User: What surface of the target does this minibinder cover? The target is a thiol:disulfide interchange protein DsbD N-terminal domain-containing protein from Anaplasma platys.

Target: MKFLKGTRFALAWGLLLFSSVSCWGSKEADNLDNAYDDHAKVQVVVESYSESKMSLSVAIDVESGWHIYAEDPGDVGMPTKFWFEEDDGIKDLHVTWPEFSRTSVQLGKKVFRSNIYKGVTHFPITFTLLNDTEKQLQLHVSYAVCGEMCIPVSRAFTVEIPENSFNTNAR

Starting binder: MLYAQYYQDKDGVYVEFYDEDEEDGKKRPILQFWLPYDKDFDIPDLTELYKLDEEEEEIVKEFLEEILD

Co-folded model of the target and the binder:
């Protein structure tokens, strides 16, 4: 990564590309095991599977002094996003977004509003499988975790499709 | 010193401009935004949305010409 000095931003593009590619590409392929990365830990848990419908819970545990953004980040910030690959054969992907905190962010002389999550936040995710021959899916999770600086993170998690129906929240 | 970080994905670009103090190495953000590709922004729209002054507007214009073309 190469930093640009001075008052001009004409050659600013490329500084983040190396950093973003390094964060995104080097960590996402292998990680099933709740790895902590860059001031947040992400855990994916299958909650239920029945009649081609799956429920997951994504927990993002953000380090004290840091935060991530809601689906609508407000005036500033990068939206937190969840998706599956286009060819994974799913439909009706729905994320339940928990209530977020509204806060003020000062950038230089300006004050903006942001919609953020701090601490541990759970994101319930439901979807329908279009066929029953798949054994694994890849869930993508991206966010920017911000404290004294912002770090964009993009990761992929292998979701194993259970052979049999179950529901951990049957009550 | 004045630096930029950015991240692009299929949906948009995230940008942060910051100052780094050479004595203590601390980074201080001065301007930050997310530009979704599905919105039709031009410089007047961004100036209104982020309340840019003339210098900030020029910086954003130069940066966007570098990454979005």
């Amino acid at each position: 990564m190469k930093f640009l000095k001075g008052t001009r931003f004409a050659l600013a593009w490329g500084l983040l590309l190396f950093s973003s590619v390094s964060c995104w590409g080097s960590k996402e392929a292998d990680n099933l095991d709740n790895a902590y990365d860059d001031h947040a830990k992400v855990q994916v848990v299958v909650e239920s599977y029945s009649e081609s419908k799956m429920s997951l819970s994504v927990a993002i545990d953000v380090e004290s002094g840091w935060h991530i953004y809601a689906e609508d980040p407000g005036d500033v910030g990068m939206p937190t996003k969840f998706w599956f690959e286009e060819d994974d054969g799913i439909k009706d992907l729905h994320v339940t977004w928990p209530e977020f905190s509204r806060t003020s962010v000062q950038l230089g002389k300006k004050v903006f509003r942001s919609n953020i999550y701090k601490g541990v936040t759970h994101f319930p995710i439901t979807f329908t499988l279009l066929n029953d021959t798949e054994k694994q899916l890849q869930l993508h999770v991206s966010y920017a975790v911000c404290g004294e600086m912002c770090i964009p993170v993009s990761r992929a998690f292998t979701v194993e499709i259970p052979e049999n129906s179950f529901n951990t929240n049957a009550r | 010193m004045l630096y930029a970080q950015y991240y692009q994905d299929k949906d948009g670009v995230y940008v942060e401009f910051y100052d780094e103090d050479e004595e203590d190495g601390k980074k201080r953000p001065i301007l930050q935004f997310w530009l979704p590709y599905d919105k039709d922004f031009d410089i007047p729209d961004l100036t209104e949305l982020y309340k840019l002054d003339e210098e900030e507007e020029e910086i954003v214009k130069e940066f966007l010409e570098e990454i979005l073309d």

Expert: It covers a largely nonpolar patch flanked by lysines. Binder Y7, Y14 and W34 gather around target M78, and binder Y50 rests on target V76 and F112. Binder D9 and D11 form salt bridges with target K81, as binder E56 does with target K110. The binder also reaches the target's N-terminal segment. All structures and outcomes here are computed, with no experimental confirmation.

User: What does the mutation Y50F do in the binder's first helix?

Expert: Computed binding is about unchanged, so the starting design remains the incumbent. Phenylalanine lies against target V76 and F112 just as tyrosine does, suggesting that the ring suffices for this packing.

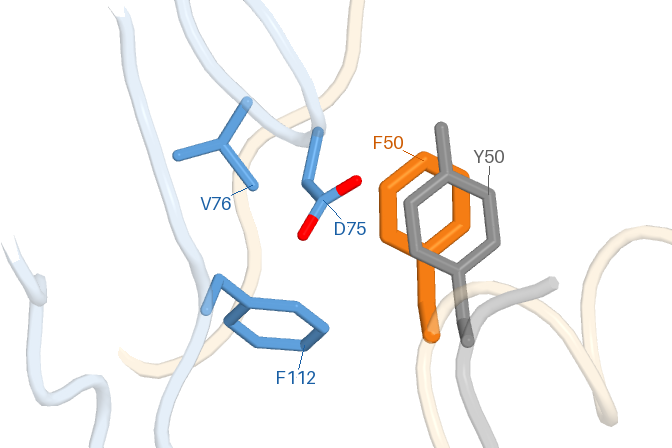
Y50F near target D75, V76 and F112, with the old side chain gray, the new one orange and target residues blue. Throughout, dashed lines are the polar contacts of just the one model drawn; a bond that most other predictions lack is treated as absent in the text.

User: And L49K, next door?

Expert: L49K is expected to enhance affinity and becomes the incumbent. Leucine has no stable target contact, whereas lysine grazes target D75 and F112. The pose shifts, bringing binder Y7 against target S154. A positive charge near the acidic D75 may help, though the contact is faint.

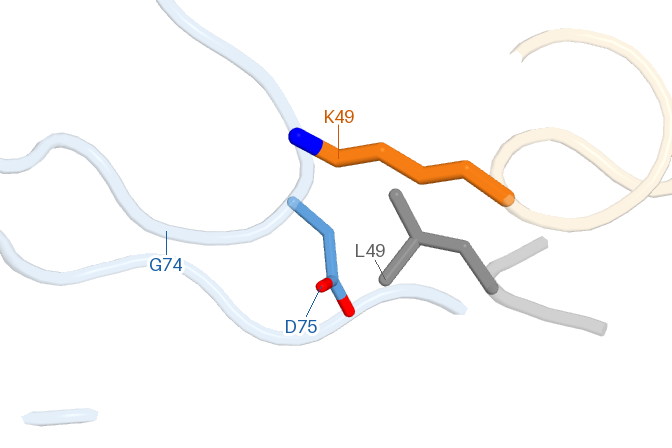
L49K beside target G74 and D75.

User: What about K51E in the following loop?

Expert: Predicted affinity holds level, and the mutation is not kept. Either residue lies against target K110 and hydrogen-bonds to it through the binder's backbone, which may explain why reversing the charge matters so little.

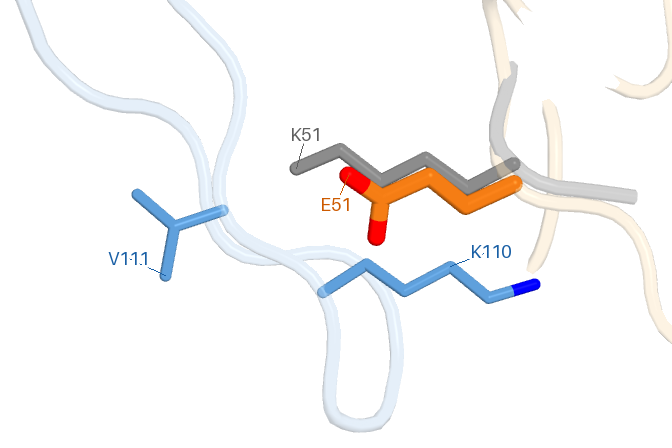
K51E with target K110 and V111.

User: How does Y6W/F63L fare?

Expert: Computed binding goes down. Binder Y6, in the first strand, rests on target C23, but tryptophan finds no lasting partner. Position 63, in the second helix, has none before or after. Binder Y50 also loses a hydrogen bond to the backbone of target D75. Neither mutation can be blamed alone.

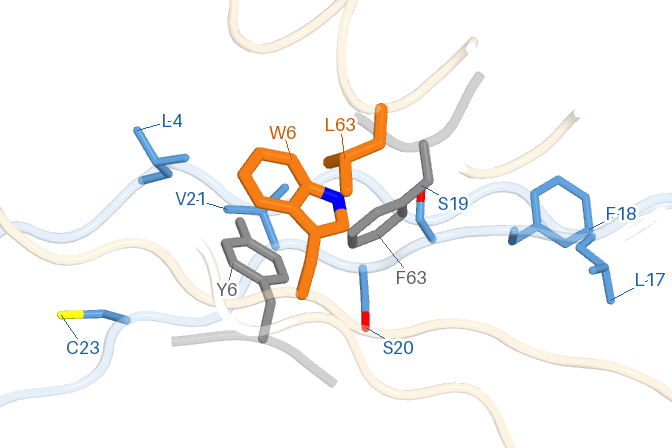
Y6W/F63L with target L4, L17, S20 and C23.

User: And K51A?

Expert: No real change in affinity is expected, so lysine stays. Even alanine keeps the backbone hydrogen bond and packing with target K110, so a long side chain seems unnecessary in this setting.

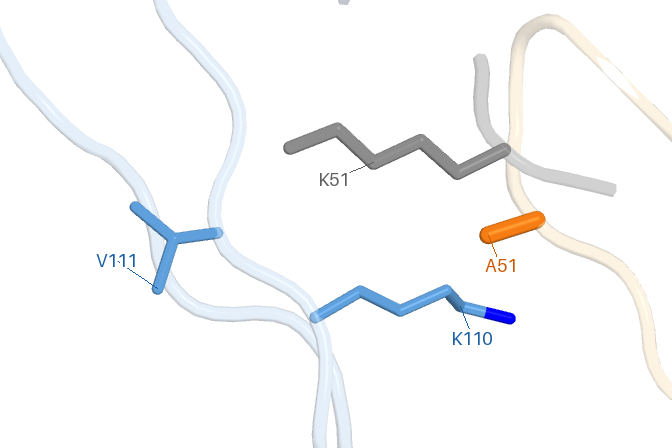
K51A next to target K110 and V111.

User: What happens with M1A/Y7D in the first strand?

Expert: Computed binding stays about the same, and the incumbent stands. Position 1 has no consistent contact either way. Binder Y7 lies against target G25, M78, P152 and S154, while aspartate only brushes P152. This variant docks differently, so it says little about whether the original pose needs the ring.

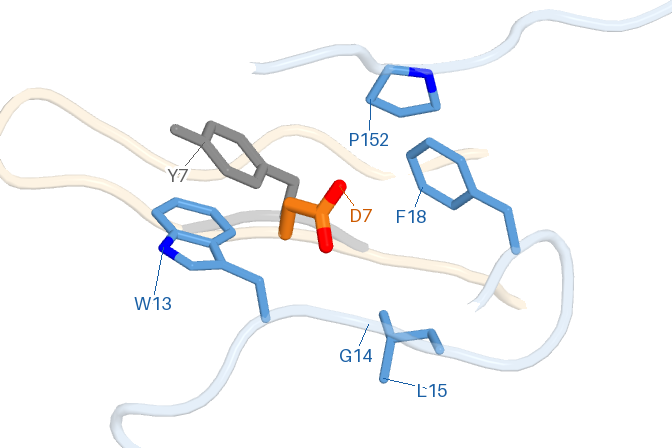
Y7D near target W13, F18 and P152, with the old binder laid onto the new pose.

User: What does Q32N do in the third strand?

Expert: It leaves predicted affinity much as it is and is not adopted. Glutamine leans on target L107, while the shorter asparagine skims it and several others, including V76 and C150. Binder L31 gains contact with target F112, possibly compensating.

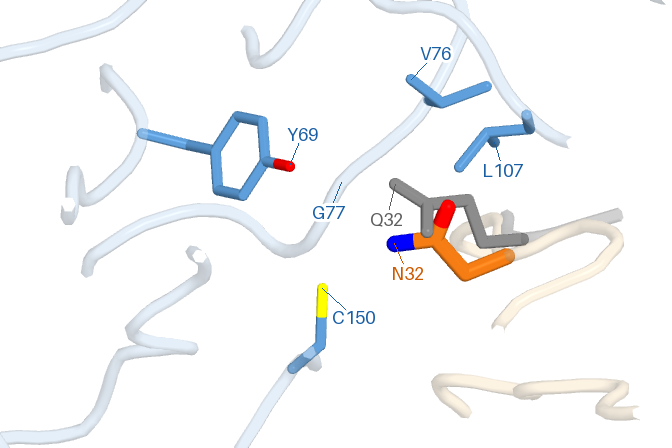
Q32N among target Y69, V76, G77, L107 and C150.

User: And L2Q?

Expert: Computed binding is essentially steady, so leucine remains. Although this first-strand position touches target F9 in the starting design, it has no persistent contact in either the incumbent or the variant.

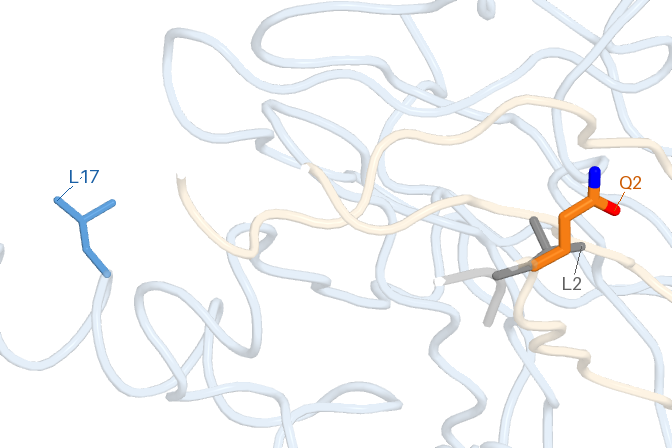
L2Q near target L17.

User: How about E56K in the second helix?

Expert: E56K is expected to reduce affinity. Glutamate forms a salt bridge with target K110, and lysine makes no stable contact in its place. Losing that attraction, and putting like charges near each other, is the likely cost.

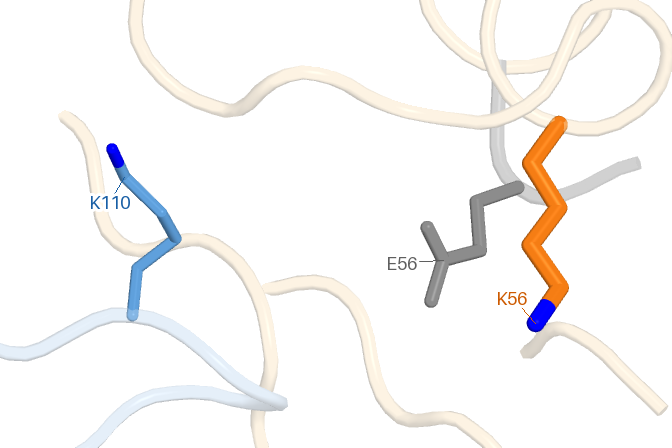
E56K with target K110.

User: What about D9R in the first strand?

Expert: Computed binding goes up sharply, and D9R joins L49K in the incumbent. Aspartate pairs with target K81. Arginine instead lies along target M78, K81 and S142, hydrogen-bonding to S142 and the backbone of P79. Its reach and hydrogen-bond donors apparently outweigh the loss of the K81 salt bridges from both binder D9 and D11.

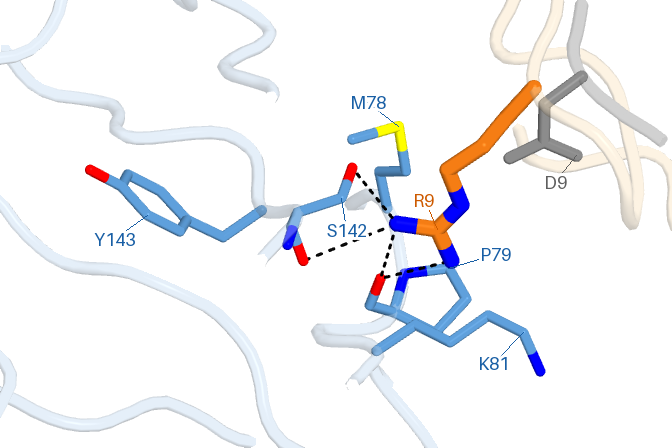
D9R among target M78, P79, K81, S142 and Y143.

User: What comes of Y3V/F33L, in the first and third strands?

Expert: The pair is expected to enhance affinity, and both are carried forward. Neither position holds a target contact before or after. As the pose shifts, binder Y18 and K27 meet target M149, and binder Y50 gains a backbone hydrogen bond to target K110. The benefit looks indirect and cannot be assigned to either mutation.

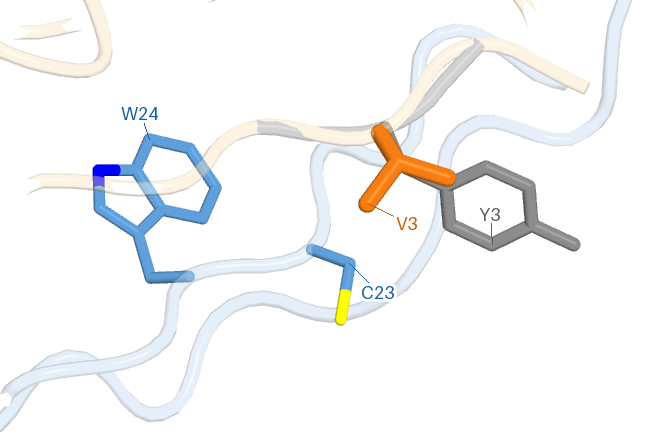
Y3V near target C23 and W24.

User: And L31K in the third strand?

Expert: Computed binding goes down steeply. Leucine only grazes target L107 and K110, and the variant cannot be placed reliably on the target. A new charge near K110 could be unfavorable, or the binder's fold could suffer, but such light contacts do not settle the cause.

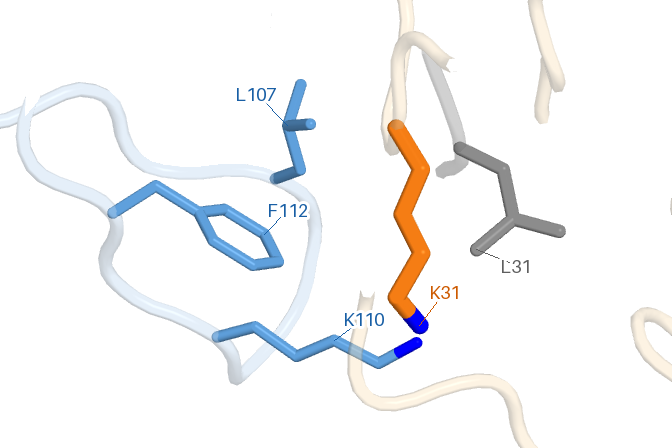
L31K laid onto the earlier design's pose, near target L107, K110 and F112.

User: What does Y6N do?

Expert: Predicted affinity hardly moves, and tyrosine is retained. In this incumbent, binder Y6 only skims target L4, G6 and W24, so little seems lost when asparagine gives up those contacts.

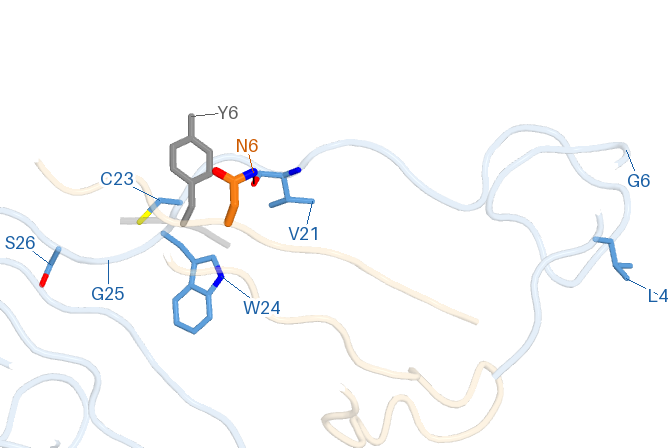
Y6N with target L4, G6, C23 and W24.

User: And Y6F?

Expert: Y6F is expected to reduce affinity greatly. Tyrosine's light contacts give way to a complex with no dependable arrangement. Phenylalanine removes only a hydroxyl, yet asparagine removes the whole ring and is tolerated, so the contacts do not explain this result.

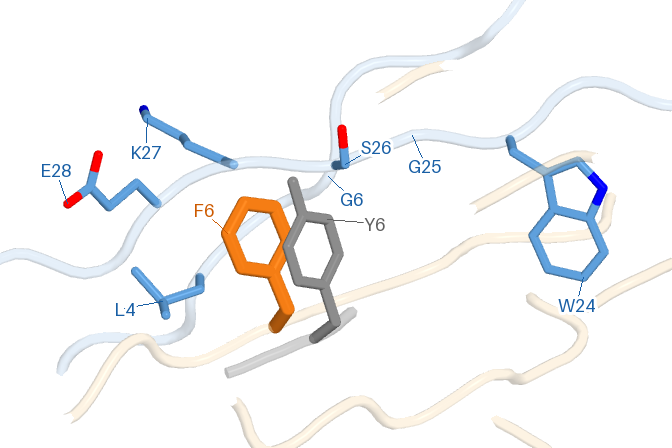
Y6F with target L4, G6, W24 and G25.

User: How does M1W/E62P fare?

Expert: Computed binding goes down. Tryptophan gains a contact with target K2, while position 62 has none either way. Binder Y50 and K51 lose hydrogen bonds to target K110 and V111, respectively. Proline may disturb the second helix, but its effect is not isolated.

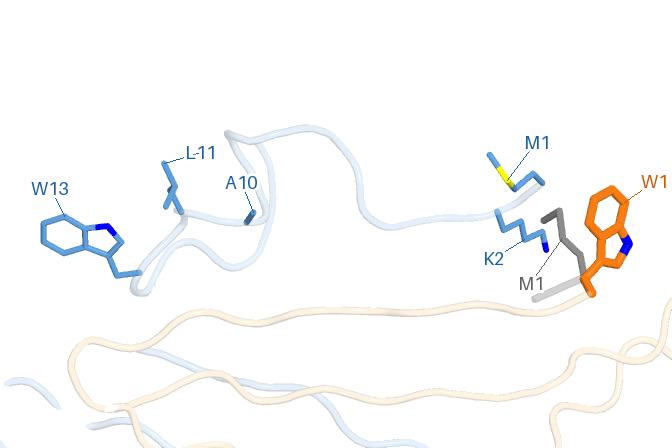
M1W near target M1, K2 and W13.

User: What about K10P/F63I?

Expert: This variant is expected to reduce affinity. Binder K10, in a loop, rests on target K81 and W83, and proline keeps only W83. Isoleucine loses the faint contact of binder F63 with target L4, and binder Y18 and K27 leave target M149. A stiffer loop, altered helix packing or both could be responsible.

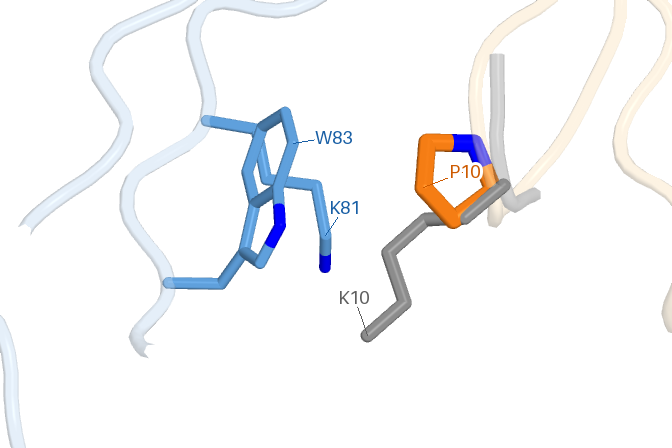
K10P beside target K81 and W83.

User: And Y14L/Y50E?

Expert: Computed binding goes down by a wide margin. Binder Y14, in the second strand, covers target M78 and C150, while binder Y50 sits on target V76. The variant has no trustworthy pose for comparison. Removing both rings plausibly strips away nonpolar packing, though their separate contributions are unknown.

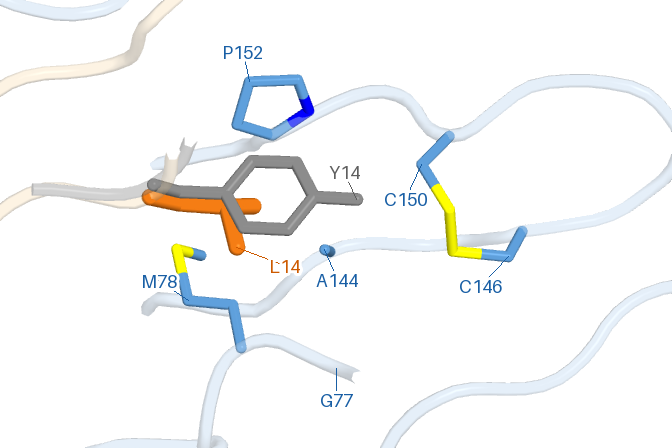
Y14L laid onto the earlier design's pose, near target G77, M78, C150 and P152.

User: What does Y7E do?

Expert: It is expected to reduce affinity. Tyrosine spans target M78 and P152, whereas glutamate retains only P152, so losing cover over the methionine may be the cost. The neutral result for M1A/Y7D need not conflict, since it involves an earlier incumbent and a different pose.

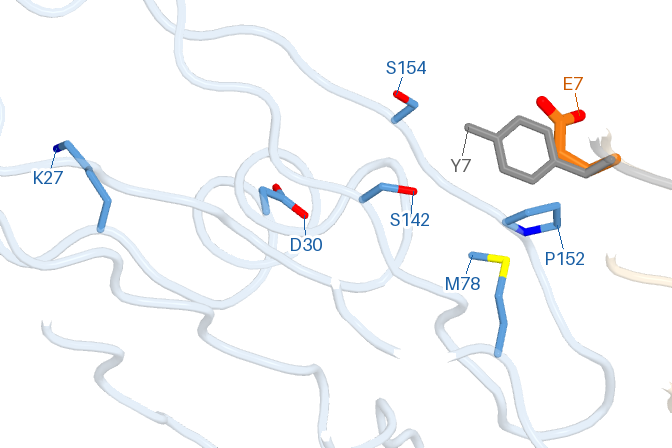
Y7E among target M78, S142, P152 and S154.

User: And E56V?

Expert: Computed binding goes down. Valine cannot form the salt bridge to target K110, and the hydrogen bonds from binder Y50 to target K110 and binder K51 to target V111 also vanish. Since neutral and positive replacements both fall short, the negative charge itself probably matters.

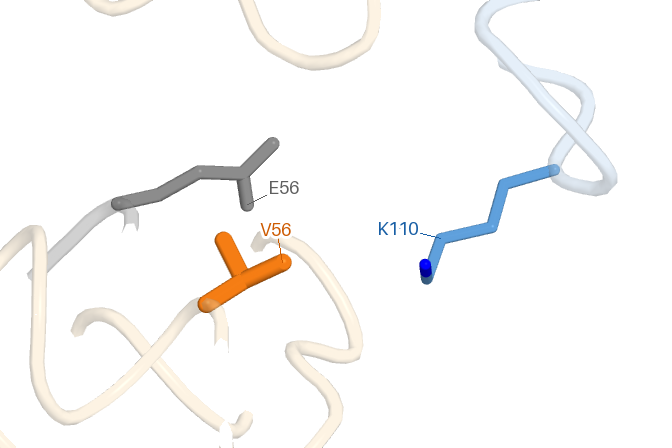
E56V with target K110.

User: Which design is best overall?

Expert: The one carrying Y3V/D9R/F33L/L49K. Its computed binding is far above that of the start, and its interface is predicted with confidence.

Final binder: MLVAQYYQRKDGVYVEFYDEDEEDGKKRPILQLWLPYDKDFDIPDLTEKYKLDEEEEEIVKEFLEEILD

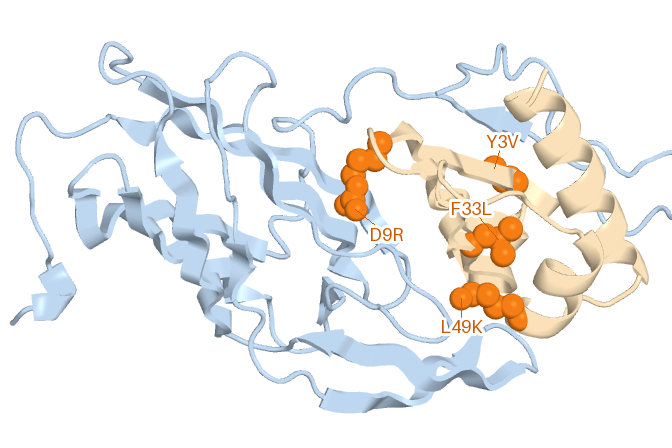
The whole final complex, with the target pale blue, the binder pale orange and side chains that differ from the start as orange spheres.

User: What does this target want from a binder?

Expert: The predictions favor aromatic cover around target M78, supplied by binder Y7, Y14 and W34, although W34 is never varied. Beside these, they strongly favor arginine over aspartate at binder position 9, where it reaches target S142 and the P79 backbone.

Around target K110, they favor an acid at binder position 56 and backbone hydrogen bonds from binder positions 50 and 51. In earlier incumbents, either tyrosine or phenylalanine serves at 50, and 51 tolerates quite different side chains. Lysine is preferred to leucine at binder position 49, near target D75. Binder V3 and L33 are favored as a pair, perhaps because they let binder Y18 and K27 reach target M149.

The predictions argue against removing the binder's acid at 56, or placing lysine at 31, glutamate at 7 or phenylalanine at 6. They also disfavor losing the rings at 14 and 50 together, Y6W/F63L, and both variants that introduce proline, though none of these pairs reveals which mutation is responsible.